# Designing a minibinder for a phage transglycosylase domain

The target is transglycosylase SLT domain 1 from an uncultured Caudovirales phage.

Target sequence: MPAHTEAATRGDCPQHHAILKRYGLPPKIFGPIAYRESRCSFTSISAIRKSTGRPDVGLLQIQGSWKTVTHRVCRLKPNENHIVALTRPDCQLRVAAYLYADGKGLGHWRATSGTHG

Starting binder sequence: SIEKLEDKIDQIVTRILQKFVKRGIPITGIKNLDDMLKEVFKNKGISSSINVEDFSIKEKDLDEFVKELIKLLQ

All structures and outcomes here come from computed predictions of the interface, and none reflects a measured affinity.

## The two binder helices

Step 1 mutates leucine 33 to isoleucine in the starting design, which serves as the reference until a variant outperforms it. Leu33, in binder helix 2, rests against the target's Val84. The mutation is predicted to be tolerated, with no real gain, and is not kept. Ile33 only grazes the target's Asn79, Asn81 and Val84. Elsewhere, new polar contacts appear while some packing is lost, and these shifts may cancel out.

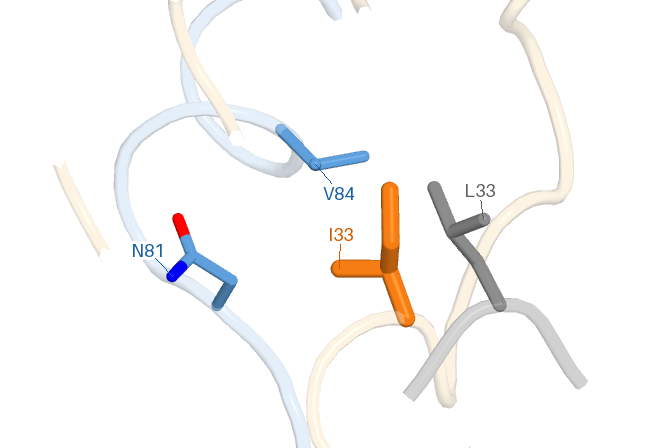
Leucine 33 to isoleucine near the target's Asn81 and Val84, with the old binder overlaid on the new pose, the old side chain gray, the new one orange and target residues blue. Dashes in these pictures mark polar contacts in a single prediction; the text goes by what most predictions agree on, which may be fewer bonds.

Step 2 changes leucine 17 to histidine in helix 1. Leu17 lies against the target's Ile45, Ile83 and Thr87. Predicted affinity falls steeply, and the reference stands. The variant has no reliable placement on the target, so its contacts cannot be read. A polar ring is probably a poor match for this largely nonpolar patch.

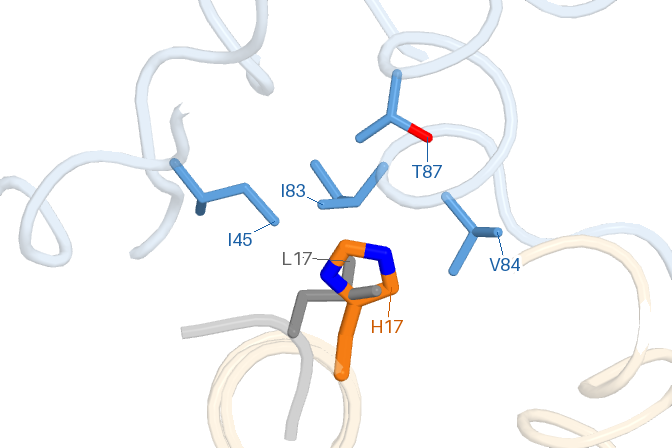
Leucine 17 to histidine, with the target's Ile45, Ile83, Val84 and Thr87.

Step 3 takes aspartate 10 to leucine. Asp10, also in helix 1, touches the target's Arg54 and Ile83, forms a salt bridge with Arg54 and hydrogen-bonds to Asn81. The mutation is predicted to be severely damaging and is discarded. Again, the binder's position becomes uncertain. Leucine can form neither polar interaction, which suggests that the carboxylate helps anchor the helix.

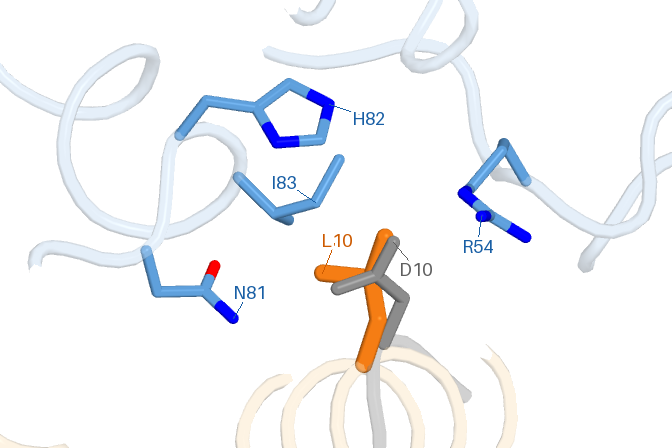
Aspartate 10 to leucine, with the target's Arg54, Asn81, His82 and Ile83.

## The binder loop beside the target's Thr87

Step 4 mutates isoleucine 27 to threonine. Ile27 sits in the binder's loop and touches the target's Thr43 and Thr87. The modelled interface improves, and this variant becomes the reference.

Thr27 still lies against Thr87 and now hydrogen-bonds to it. Threonine keeps the branched shape of isoleucine while adding a hydroxyl, a plausible match for a partner that also carries one. The surroundings shift too: the binder's Ile30 meets the target's Val84, and its Asn32 and Asp34 gain hydrogen bonds to Asn79 and Asn81, respectively. Packing against the target is lost at binder positions 13, 28 and 34, so the benefit may reflect a wider resettling as well as the new bond.

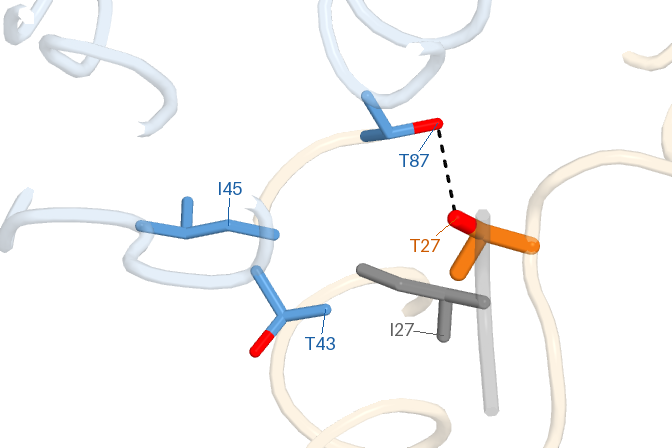
Isoleucine 27 to threonine, with the target's Thr43, Ile45 and Thr87.

## Along helix 1

Step 5 changes glutamine 18 to arginine. Gln18 contacts the target's Ile45 and hydrogen-bonds to the backbone of Ser46. Predicted affinity holds about level, so glutamine stays. Arg18 lies along the target's Ile45, Ser46 and Ala47 and bonds to the backbone of both Ile45 and Ser46. Additional contacts evidently need not bring a better prediction.

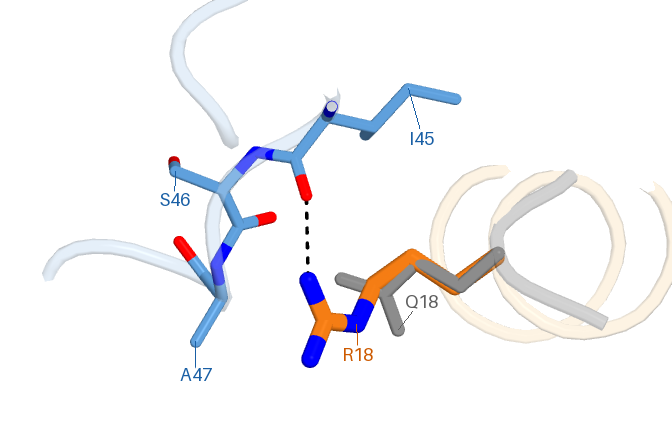
Glutamine 18 to arginine, with the target's Ile45, Ser46 and Ala47.

Step 6 converts isoleucine 12 to leucine, at a binder position with no consistent target contact. The variant underperforms in silico and is dropped. Leu12 makes no lasting contact either, so the interface offers no explanation. An effect on the binder's own packing is possible.

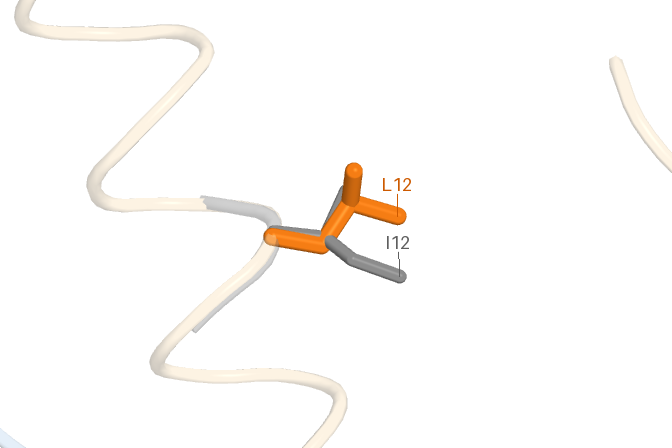
Isoleucine 12 to leucine, with no target residue near enough to draw.

Step 7 mutates valine 13 to phenylalanine. In the reference, Val13 rests against the target's Asn81. The modelled interface deteriorates sharply, and valine is retained. Phe13 reaches the target's Val84 as well as Asn81, but the binder loses the hydrogen bonds from Asn32 and Asp34, along with the contact between its Val21 and the target's Ile45. The ring may wedge neighboring parts of the interface apart.

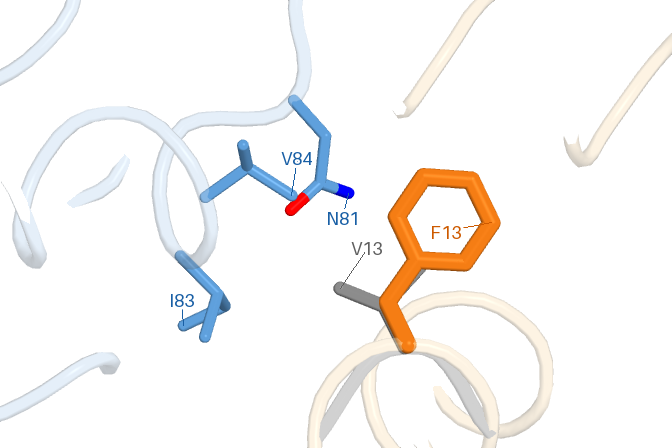
Valine 13 to phenylalanine, with the target's Asn81, Ile83 and Val84.

Step 8 takes glutamine 11 to valine. The binder's Gln11 leans on the target's Ile48. Predicted affinity falls, leaving the reference unchanged. Val11 still touches Ile48, and the binder's Thr28 even gains contact with the target's Arg88, so the contacts do not account for the decline.

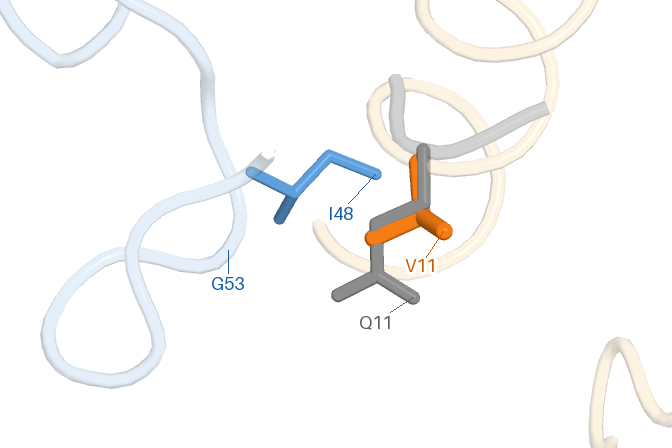
Glutamine 11 to valine, with the target's Ile48 and Gly53.

Step 9 returns to the same neighbor of the target's Ile48, changing glutamine 11 to leucine. This variant underperforms by a wide margin in silico and is set aside. Leu11 preserves the Ile48 contact, and again no lost interaction explains the result. Leucine generally suits helices, so valine's weak helix preference cannot be a shared explanation.

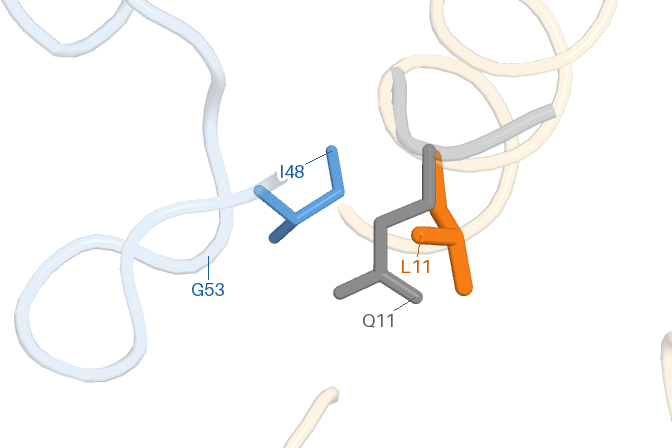
Glutamine 11 to leucine, with the target's Ile48 and Gly53.

Step 10 mutates threonine 14 to leucine. The binder's Thr14 nestles against the target's Ile48 and Pro55. The change is predicted to be highly damaging and is not adopted. No dependable binding arrangement emerges. Although both target neighbors are nonpolar, the space beside them may be too tight for leucine.

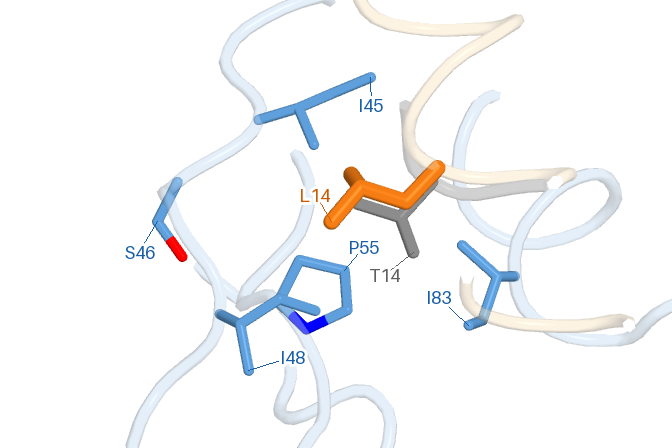
Threonine 14 to leucine, with the target's Ile45, Ser46, Ile48, Pro55 and Ile83.

Step 11 changes glutamine 11 to methionine, again at the contact with the target's Ile48. The modelled interface deteriorates, so Gln11 remains. Met11 only brushes the target's Ile48 and Gly53, and the binder's Asn32 loses its hydrogen bond to Asn79. Nonpolar replacements of different shapes all fare worse here, perhaps because the site is partly exposed to water and suits a polar tip.

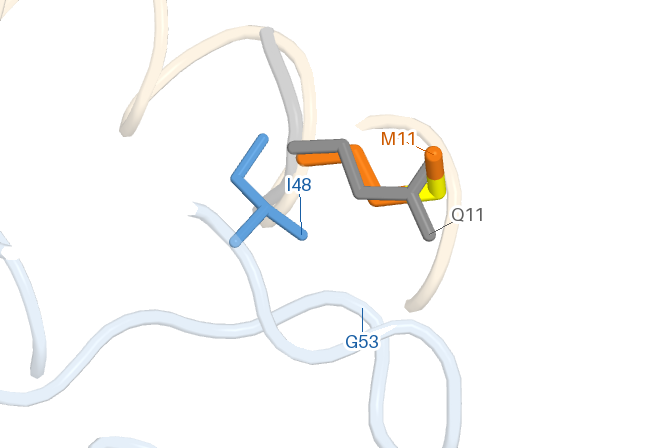
Glutamine 11 to methionine, with the target's Ile48 and Gly53.

Step 12 converts leucine 17 to phenylalanine. In the current reference, Leu17 fits against the target's Ile83, Val84 and Thr87. Predicted affinity drops heavily, and leucine stays. The complex is too uncertain to assign new contacts. Since phenylalanine is nonpolar, polarity alone cannot explain both this result and that of histidine; a rigid, flat ring probably fits the patch poorly.

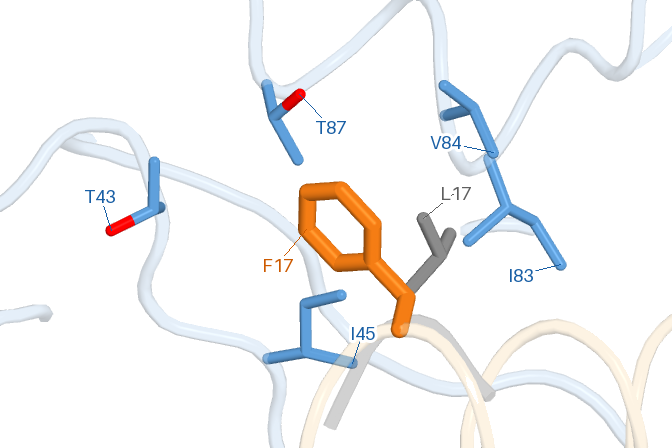
Leucine 17 to phenylalanine, with the target's Thr43, Ile45, Ile83, Val84 and Thr87.

Step 13 takes threonine 14 to methionine, at the site bordered by the target's Ile48 and Pro55. The variant falls far short of the reference in silico and is discarded. As with leucine, the binder finds no convincing position. Even a flexible chain is not accommodated, which supports a size limit, though both mutations also remove threonine's hydroxyl.

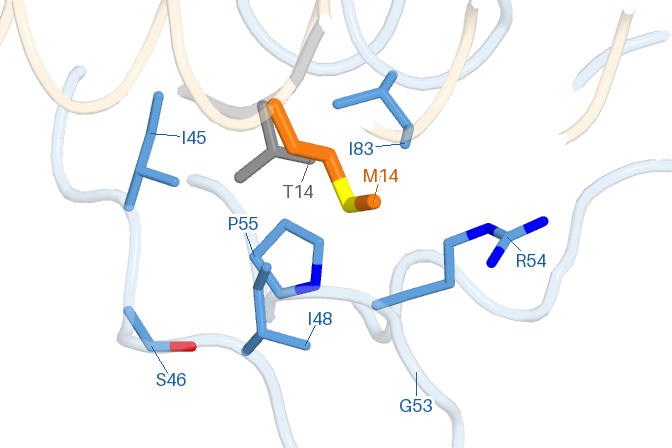
Threonine 14 to methionine, with the target's Ile45, Ser46, Ile48, Gly53, Arg54, Pro55 and Ile83.

Step 14 mutates valine 13 to tryptophan, replacing the side chain that touches the target's Asn81. The modelled interface deteriorates markedly, and the reference is unchanged. Trp13 contacts the target's Asn81 and Val84. Elsewhere, the binder's Gln11 bonds to the backbone of the target's Gly53 and its Asn32 presses against Asn79, but Asp34 and Asp35 lose their hydrogen bonds to Asn81 and Asn79. Both aromatic replacements thus seem to disturb the same polar network.

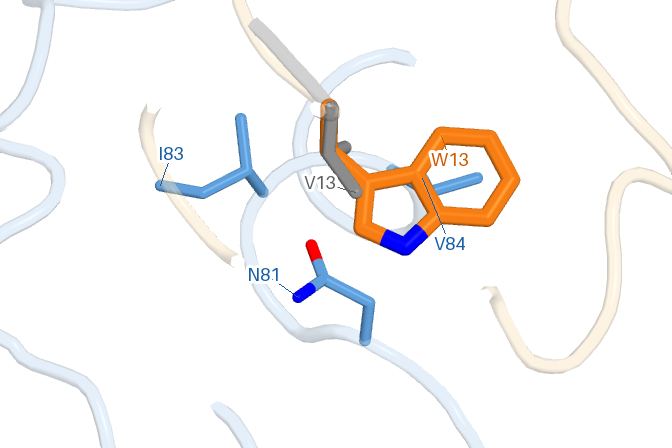
Valine 13 to tryptophan, with the target's Asn81, Ile83 and Val84.

## The binder loop and helix 2

Step 15 changes threonine 27 to tyrosine. The binder's Thr27 touches and hydrogen-bonds to the target's Thr87. The mutation is predicted to be strongly damaging, so threonine is kept. Tyr27 still meets Thr87, but without the bond. The binder's Leu17 and Ile30 also lose the target's Val84, and its Asn32 no longer bonds to Asn79. Tyrosine probably holds its hydroxyl too far out, while its bulk may displace the loop.

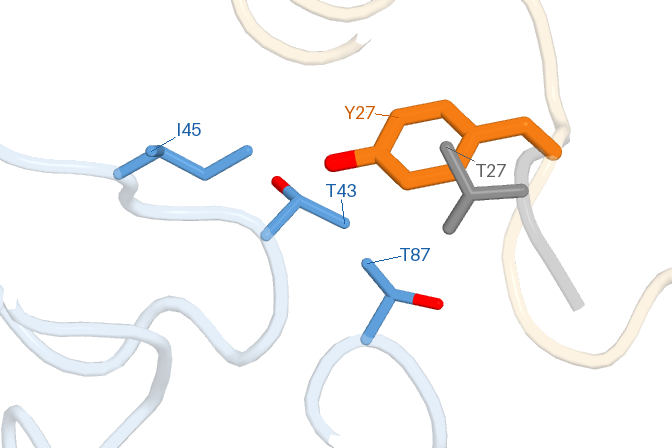
Threonine 27 to tyrosine, with the target's Thr43, Ile45 and Thr87.

Step 16 mutates aspartate 34 to asparagine in helix 2. Asp34 lies against the target's Asn81 and hydrogen-bonds to it. Predicted affinity rises, and the variant becomes the reference, carrying both Thr27 and Asn34.

Asn34 keeps the interactions with Asn81 and adds a hydrogen bond to the backbone of the target's Asn79. Its amide can donate a bond to a backbone carbonyl, which a charged carboxylate cannot. The mutation also removes a negative charge that, in the starting design, sits close to the target's Glu80. Either effect could contribute.

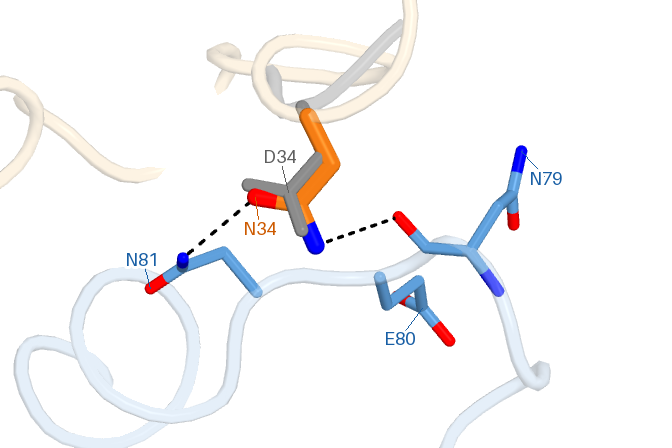
Aspartate 34 to asparagine, with the target's Asn79, Glu80 and Asn81.

## Helix 1 beside the target's Ile45

Step 17 converts glutamine 18 to isoleucine. Gln18 still touches the target's Ile45 and bonds to the backbone of Ser46. The mutation is predicted to be tolerated without being advantageous, and is not carried forward. Ile18 keeps the Ile45 contact but gives up the hydrogen bond. Together with the arginine result, this suggests that backbone bonding here contributes little.

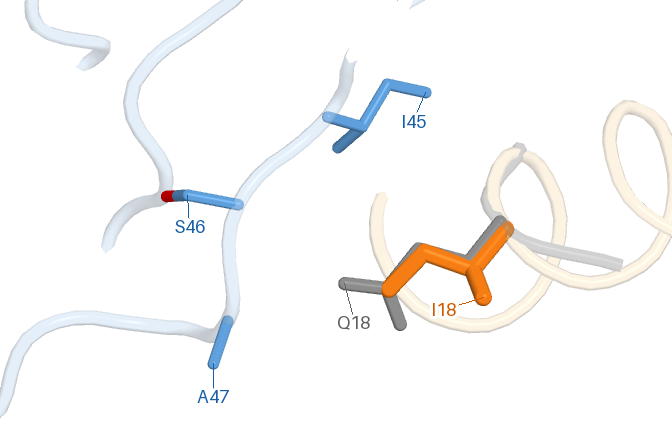
Glutamine 18 to isoleucine, with the target's Ile45, Ser46 and Ala47.

## What the target wants from a binder

The best design is the reference from step 16, combining isoleucine 27 to threonine with aspartate 34 to asparagine. It far outperforms the starting design in silico, and its interface is predicted with confidence.

Final binder sequence: SIEKLEDKIDQIVTRILQKFVKRGIPTTGIKNLNDMLKEVFKNKGISSSINVEDFSIKEKDLDEFVKELIKLLQ

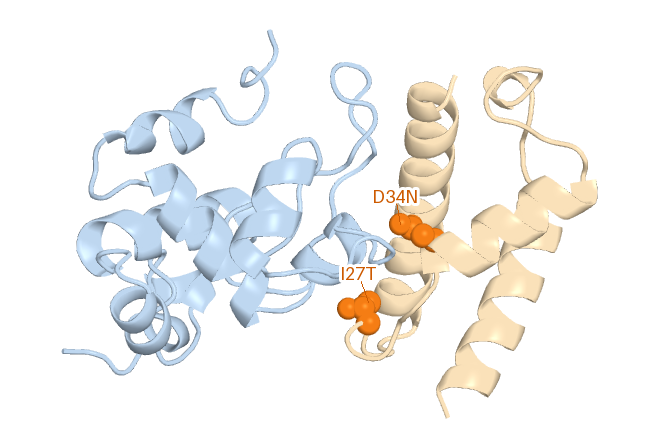
The final complex, with the target pale blue, the binder pale orange and the side chains that differ from the start shown as orange spheres.

Along binder helix 1, the predictions favor aspartate at position 10, facing the target's Arg54 and Asn81, and leucine at 17, against Ile83, Val84 and Thr87. They favor compact residues at 13 and 14, polar glutamine at 11, and isoleucine over leucine at 12. The binder's Glu6 and Asp7 form salt bridges with the target's Lys67 and Arg54, though neither is tested by mutation.

Beyond that helix, the predictions favor short, neutral hydrogen-bonding side chains: threonine at 27 for the target's Thr87, and asparagine at 34 for Asn79 and Asn81. The binder's Asn32 and Asp35 also bond to Asn79. Positions 18 and 33 tolerate the alternatives tried.

The changes to avoid, according to the predictions, are rings at 13, 17 or 27, longer nonpolar chains at 14, and nonpolar replacements at 10 or 11. In these models, the target rewards well-placed polar groups around a snug nonpolar patch more than added hydrophobic bulk.